A tyrosine on a short stretch of helix is the landmark of this site. Nearby lie an arginine, two serines and a pair of isoleucines, followed by a proline-containing loop and a strand bearing an aspartate. The target is a nucleotidyltransferase domain-containing protein from Eubacteriales, and the binder is a helical miniprotein of 80 residues.

Target: MLNQDKHIYEVENIKKQIIRRYKPHKIILFGSLAKGVIKKNSDIDICIVKDTEDKRSLISDIYINIDSTCPFDVIVYTLKEWEDNIKDNTSFAYNIFEEGKLLYGRYC

Starting binder: MSLEEELERLLDLLEKDPEEFQKEAEEVVRNIKDDEGKLIFVSDTLVERMRKVVGKEKEALKAVLKLVQEILKENKKKNQ

This is the structural model for those sequences.
Amino acid sequence: MLNQDKHIYEVENIKKQIIRRYKPHKIILFGSLAKGVIKKNSDIDICIVKDTEDKRSLISDIYINIDSTCPFDVIVYTLKEWEDNIKDNTSFAYNIFEEGKLLYGRYC
Amino acid sequence: MSLEEELERLLDLLEKDPEEFQKEAEEVVRNIKDDEGKLIFVSDTLVERMRKVVGKEKEALKAVLKLVQEILKENKKKNQ
């Protein structure tokens, strides 16, 4: 079985749906798939940079409306949160910024 | 039985019978519709499980989560 092809397809599928519905500032792939470590049980880890007044509601909406045949995780930062956190080398966002793969949008 | 214990029981049912999970979970959600704290607890719990499942289990979780979000939105309108 070609697990790499399945994950590559699903990442692109999730990306397209997120762009169409939410028009975020950035989408960044992180975690094991971004590092090139692809296994049967690899999670798809997605970071979205998008302004929102209610992160909990946005995350719920994403899980409700984004279709995928693979399990996936979503983390949301507002633009200001993202910009502030990537300056702090102890933050999780710094990790995503340094090790992730930009799928959509621009760095900075 | 606490909400936490009841939700744990229902989530154990999810893999075995997603349709029955959905029916029972929706009833629980309706019974707590006026309790924002409990609704948020349910929402967070369902989201955490959705990260781990696909297929029929995910569809059942989506249905319940959608109900929770609709109630939370309606409650915000009442408080405006």

All structures and outcomes here come from computation, not from laboratory measurement.

The binder's third helix meets target R56, Y63 and D73, the following loop meets target C70 and P71, and the fourth helix lies along target S60 and I64. Each design is built on the best so far, called the reference, and compared with it. Mutations always refer to the binder.

## Design 1: G37→S

When you put G37→S into the binder, predicted affinity holds. Neither residue makes lasting target contact from this spot in helix 3. Binder R51 loses its hydrogen bond to target Y63, apparently at little cost. The starting binder remains the reference.

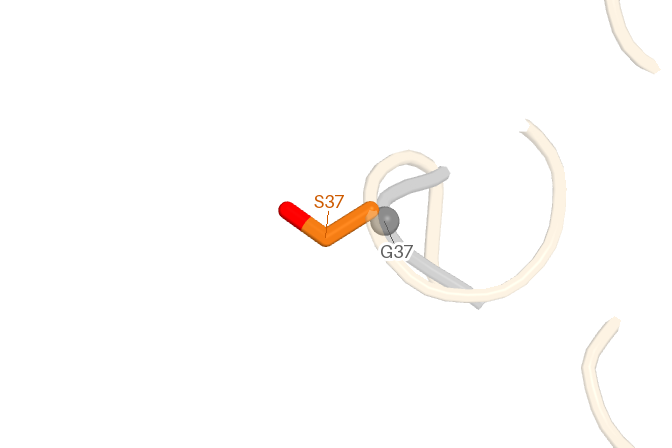
G37→S, with the old side chain gray and the new one orange; target residues, blue in close-ups, are too distant to appear. Each close-up shows one of several predicted models, with close polar atoms joined by dashes; the text goes by what most predictions agree on, which may be fewer bonds.

## Design 2: E19→D/D35→S/V54→T

Predicted binding after E19→D/D35→S/V54→T is far worse than that of the reference. Binder positions 19 and 35 stay off the target. Threonine rests against target C70 and P71 as valine does, while binder Q69 loses its hydrogen bond to target S60. A hydroxyl may suit that nonpolar patch poorly, but the contacts do not single out a cause.

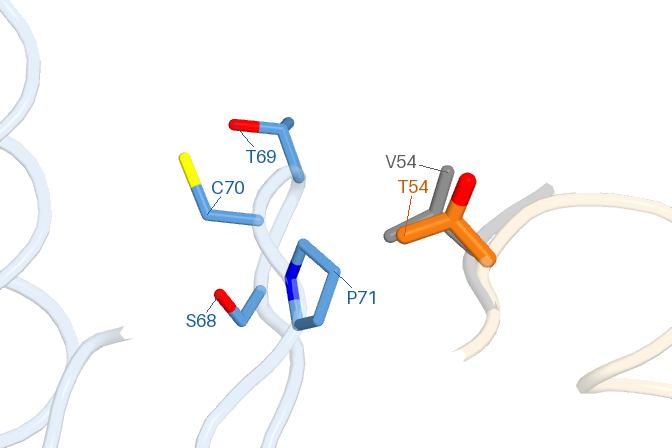
V54→T beside target S68, T69, C70 and P71.

## Design 3: D44→Y/R51→Y

D44→Y/R51→Y versus the reference: a large predicted advantage to the reference. There, binder D44 forms a salt bridge with target R56, and binder R51 lies against target Y63 and D73. The tyrosines remove both charges, a plausible cause, but the variant cannot be placed reliably, so its contacts are unknown.

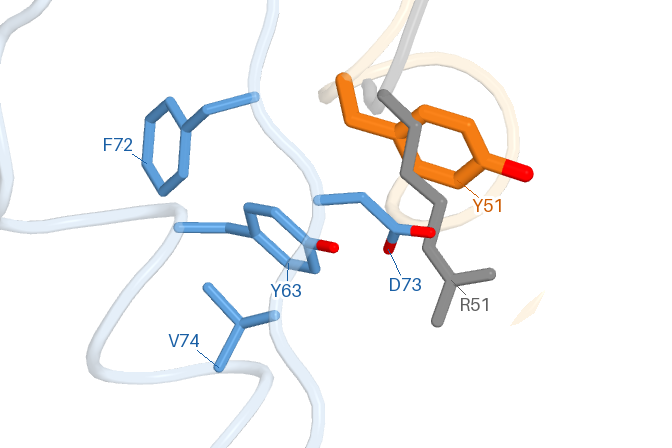
R51→Y near target Y63, F72, D73 and V74.

## Design 4: D44→Y/V53→F

With D44→Y/V53→F in the binder, computed affinity falls sharply, and no dependable complex emerges. Tyrosine again cannot supply the salt bridge to target R56. Binder V53 only grazes target P71, though a bulky ring in that loop could do its own damage.

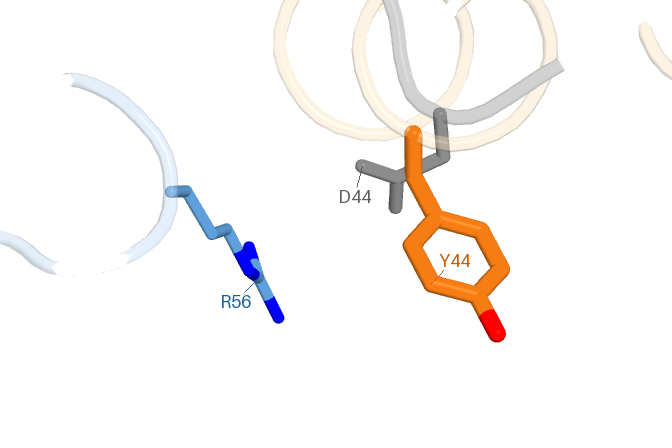
D44→Y beside target R56.

## Design 5: D44→Y/R51→N

Modelled binding after D44→Y/R51→N is far below that of the reference, and the binder's placement is uncertain. A small amide at 51 rescues nothing relative to the aromatic ring tried there. Since both designs also carry D44→Y, they say little about position 51 itself.

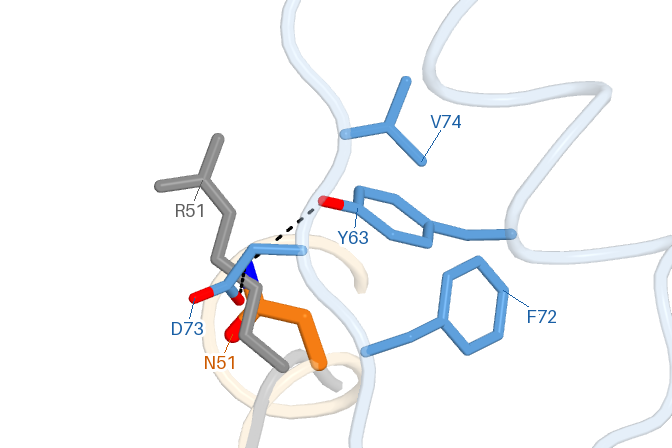
R51→N near target Y63, F72, D73 and V74.

## Design 6: D44→Q/V47→L/K52→L

Set D44→Q/V47→L/K52→L against the reference, and the prediction strongly favors the reference. Before mutation, binder V47 sits against target Y63 and binder K52 brushes target P71; afterward, the arrangement is unresolved. Glutamine is polar but neutral. Every design removing the charge at 44 fares badly, which suggests that the salt bridge matters, although none changes it alone.

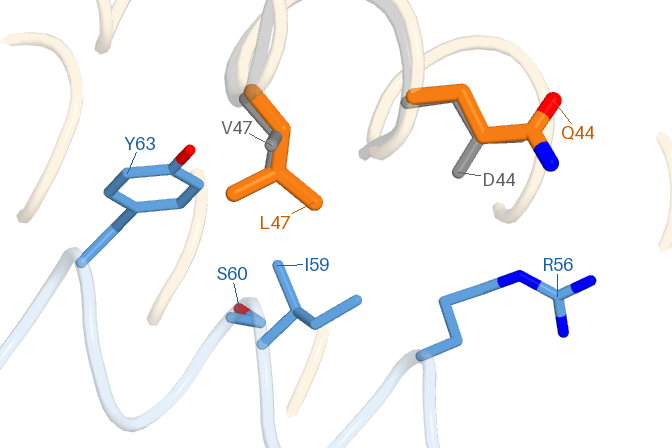
V47→L and D44→Q with target R56, I59, S60 and Y63.

## Design 7: Q69→M

When you introduce Q69→M, predicted affinity rises. Glutamine, on helix 4, touches target S60 and hydrogen-bonds to it. Methionine gives up the bond but lies across both S57 and S60 of the target. Its flexible, nonpolar chain probably covers this surface better and costs less to take out of water. This becomes the reference.

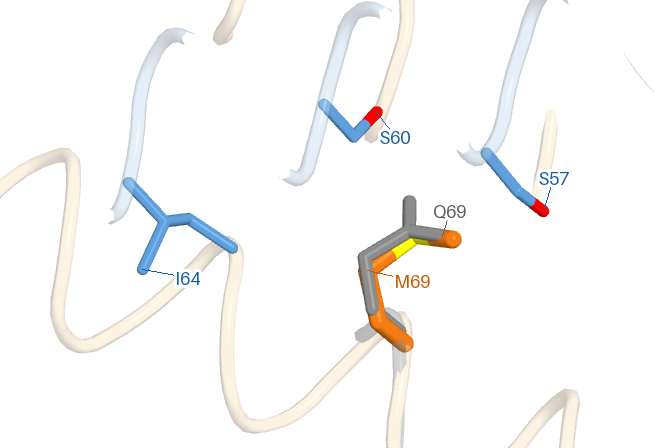
Q69→M with target S57, S60 and I64.

## Design 8: S43→A

Computed binding after S43→A is on par with that of the reference. This helix 3 serine only skims target R56, and alanine makes no lasting contact, so the hydroxyl seems to contribute little. The reference is unchanged.

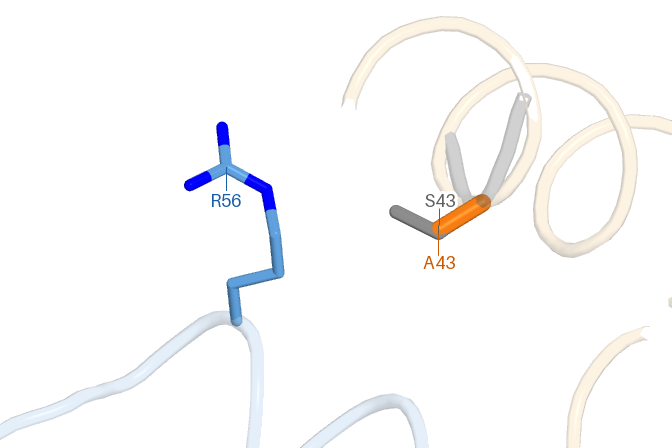
S43→A near target R56.

## Design 9: L7→M/K62→S

L7→M/K62→S versus the reference: predicted advantage to the variant. Position 7, in helix 1, is off the interface. On helix 4, K62 leans on target I64 and pairs with target D67, whereas serine just grazes I64. Meanwhile, binder K58 gains a hydrogen bond to the backbone of target I66.

The smaller residue may let the helix settle differently, though an indirect effect of M7 cannot be excluded. Both mutations are carried forward.

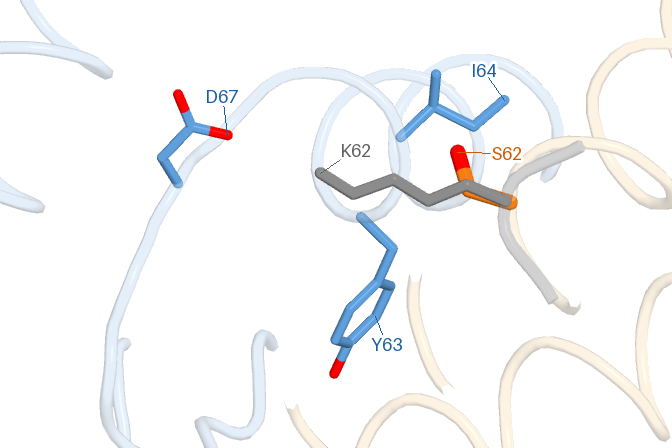
K62→S with target Y63, I64 and D67.

## Design 10: S43→A/V54→T/K58→A

Put S43→A/V54→T/K58→A into the binder and expected affinity drops steeply, leaving no trustworthy bound structure. S43→A is neutral alone, so suspicion falls on the others. Alanine at 58 cannot make lysine's hydrogen bond to target I66, and threonine adds polarity where valine meets the target loop.

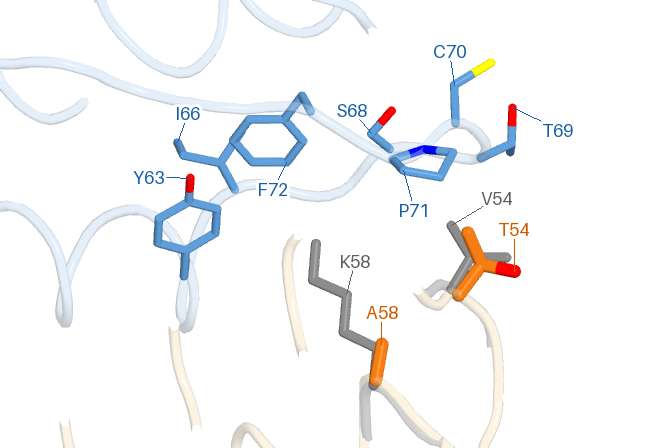
V54→T and K58→A, overlaid on the reference pose, with target Y63, I66, C70 and P71.

## Design 11: E26→L/S43→A/R51→K

Predicted binding after E26→L/S43→A/R51→K is better than that of the reference. Lysine keeps arginine's contacts with target Y63 and D73 and adds a salt bridge to D73. Binder M69 now also reaches target R56, while binder L26 and A43 make no lasting target contact. The new charge pair is an attractive explanation, but it is not tested alone. All three mutations enter the reference.

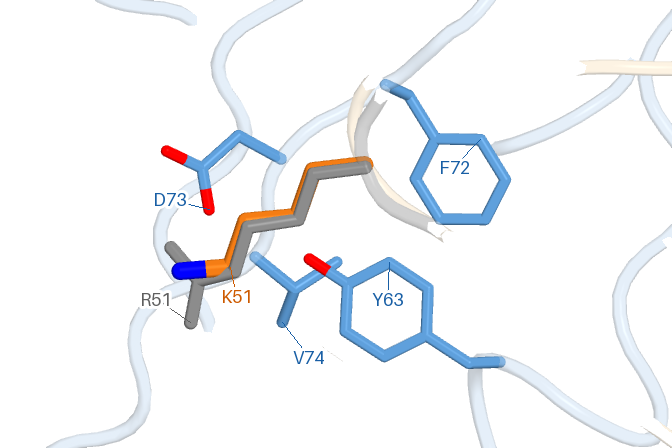
R51→K with target Y63, F72, D73 and V74.

## Design 12: K51→F/L65→Q/M69→E

Between K51→F/L65→Q/M69→E and the reference, computed binding favors the reference by a wide margin. The variant's contacts cannot be read with confidence. Phenylalanine cannot form the salt bridge to target D73, and polar groups replace two nonpolar side chains covering the target helix from R56 to I64. Any of these losses could contribute.

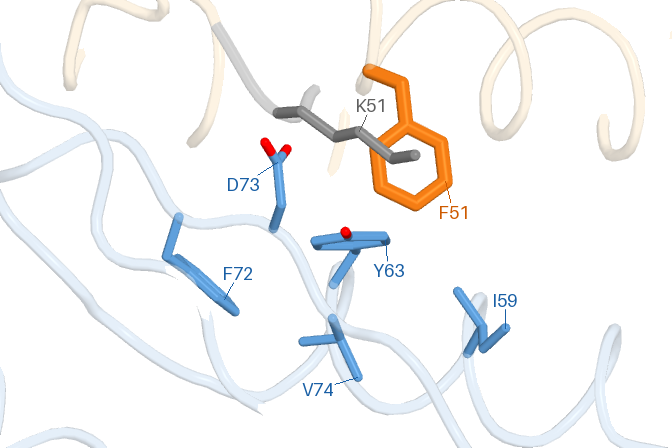
K51→F with target I59, Y63, F72, D73 and V74.

## Design 13: L14→A/E19→D/V68→A

When you add L14→A/E19→D/V68→A, modelled affinity holds. These positions, in helices 1, 2 and 4, do not engage the target before or after. Binder K66 picks up target I64, and binder K58 loses its bond to the target backbone, so that bond appears dispensable or replaceable. The reference stays.

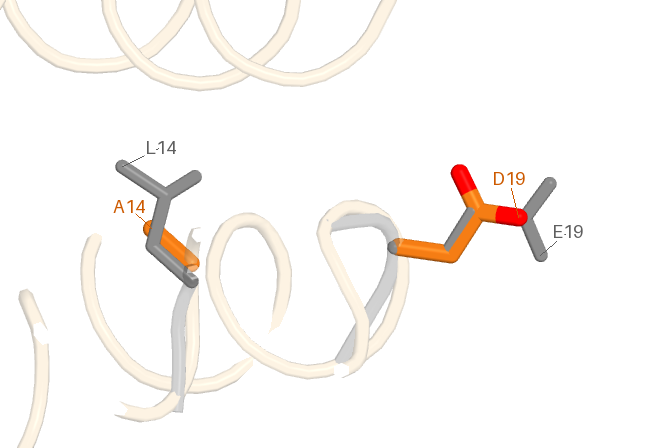
L14→A and E19→D, with no target residue near enough to draw.

## Design 14: V54→T/K58→F/K76→R

Expected binding after V54→T/K58→F/K76→R is far weaker than that of the reference, with no reliable placement. In the reference, binder V54 nestles against target T69, C70 and P71, and binder K76 pairs with target D54. Arginine preserves that charge, making the other mutations likelier causes. Every design containing V54→T does badly, though it always has company.

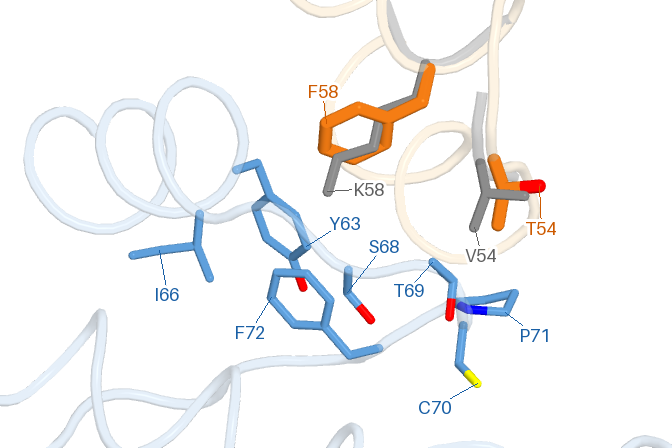
V54→T and K58→F, overlaid on the reference pose, with target Y63, I66, T69, C70 and P71.

## Design 15: L65→N

L65→N versus the reference: a large predicted advantage to the reference. Leucine, on helix 4, covers target S60 and I64. Asparagine still touches I64 and hydrogen-bonds to S60. Binder M50 and K66 also gain contact with target I64, and binder K58 bonds to the backbone of target Y63.

More contacts need not mean a better interface. Here a single mutation is responsible, probably because burying an amide repays less than burying leucine's hydrocarbon.

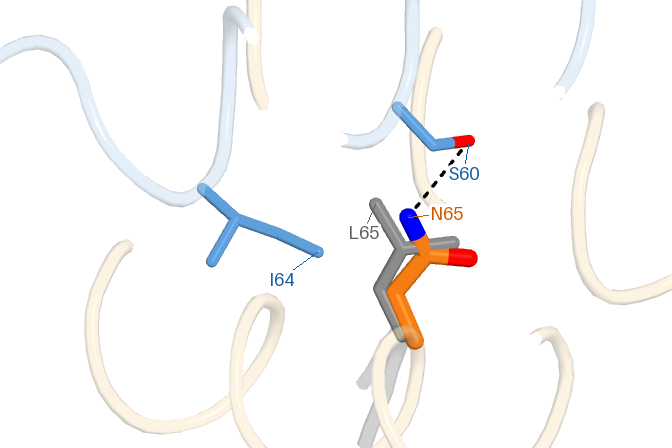
L65→N with target S60 and I64.

## Design 16: K38→M/K76→Q/K78→R

With K38→M/K76→Q/K78→R in the binder, predicted affinity stays about level. Glutamine at 76 loses the salt bridge to target D54, while positions 38 and 78 remain off the target. That pair seems to add little, as is common for salt bridges exposed to water. The mutations are not kept.

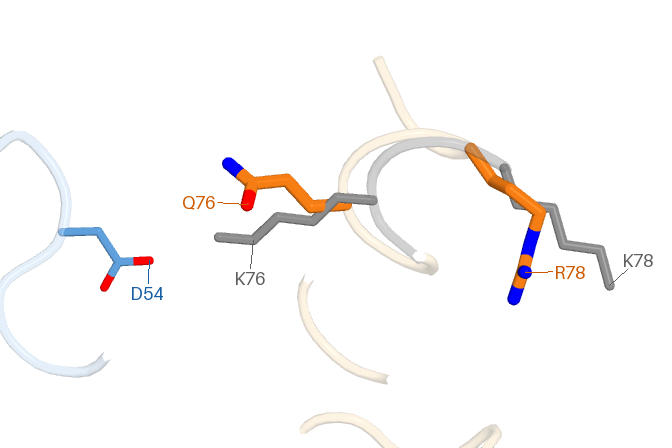
K76→Q and K78→R with target D54.

## What the target wants

The best design is design 11, which carries L7→M/E26→L/S43→A/R51→K/K62→S/Q69→M relative to the start. It is predicted to bind far better than the starting binder, with a confidently modelled interface.

Final binder: MSLEEEMERLLDLLEKDPEEFQKEALEVVRNIKDDEGKLIFVADTLVERMKKVVGKEKEALSAVLKLVMEILKENKKKNQ

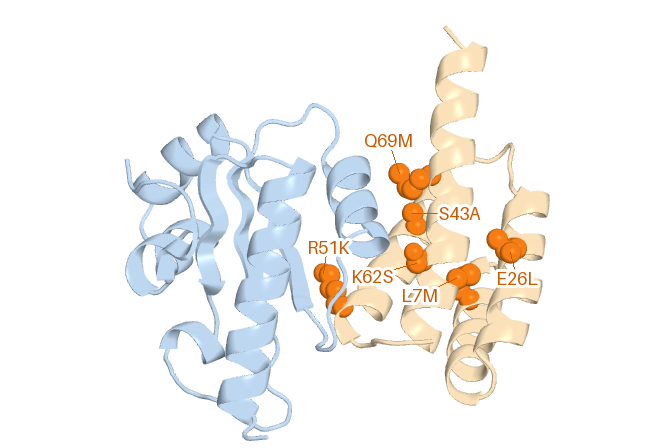
The final complex, with the target pale blue, the binder pale orange and the side chains that differ from the start as orange spheres.

The predictions favor a nonpolar center flanked by complementary charges. On binder helix 3, V47 and M50 meet target Y63. To one side, I40 and an acidic residue at 44 engage target R56; to the other, lysine at 51 pairs with target D73. In the binder loop, valine at 54 suits target C70 and P71. On helix 4, leucine at 65 and methionine at 69 cover the target helix, and these two preferences have the cleanest support, each from a single mutation.

Small residues are accepted at binder positions 43 and 62, and the K58 hydrogen bond and K76 salt bridge appear optional, although both designs replacing K58 itself fare badly. The combined mutations caution against neutralizing position 44 or making 54 polar. Above all, the predictions discourage trading nonpolar contact at 65 or 69 for a hydrogen bond to target S60.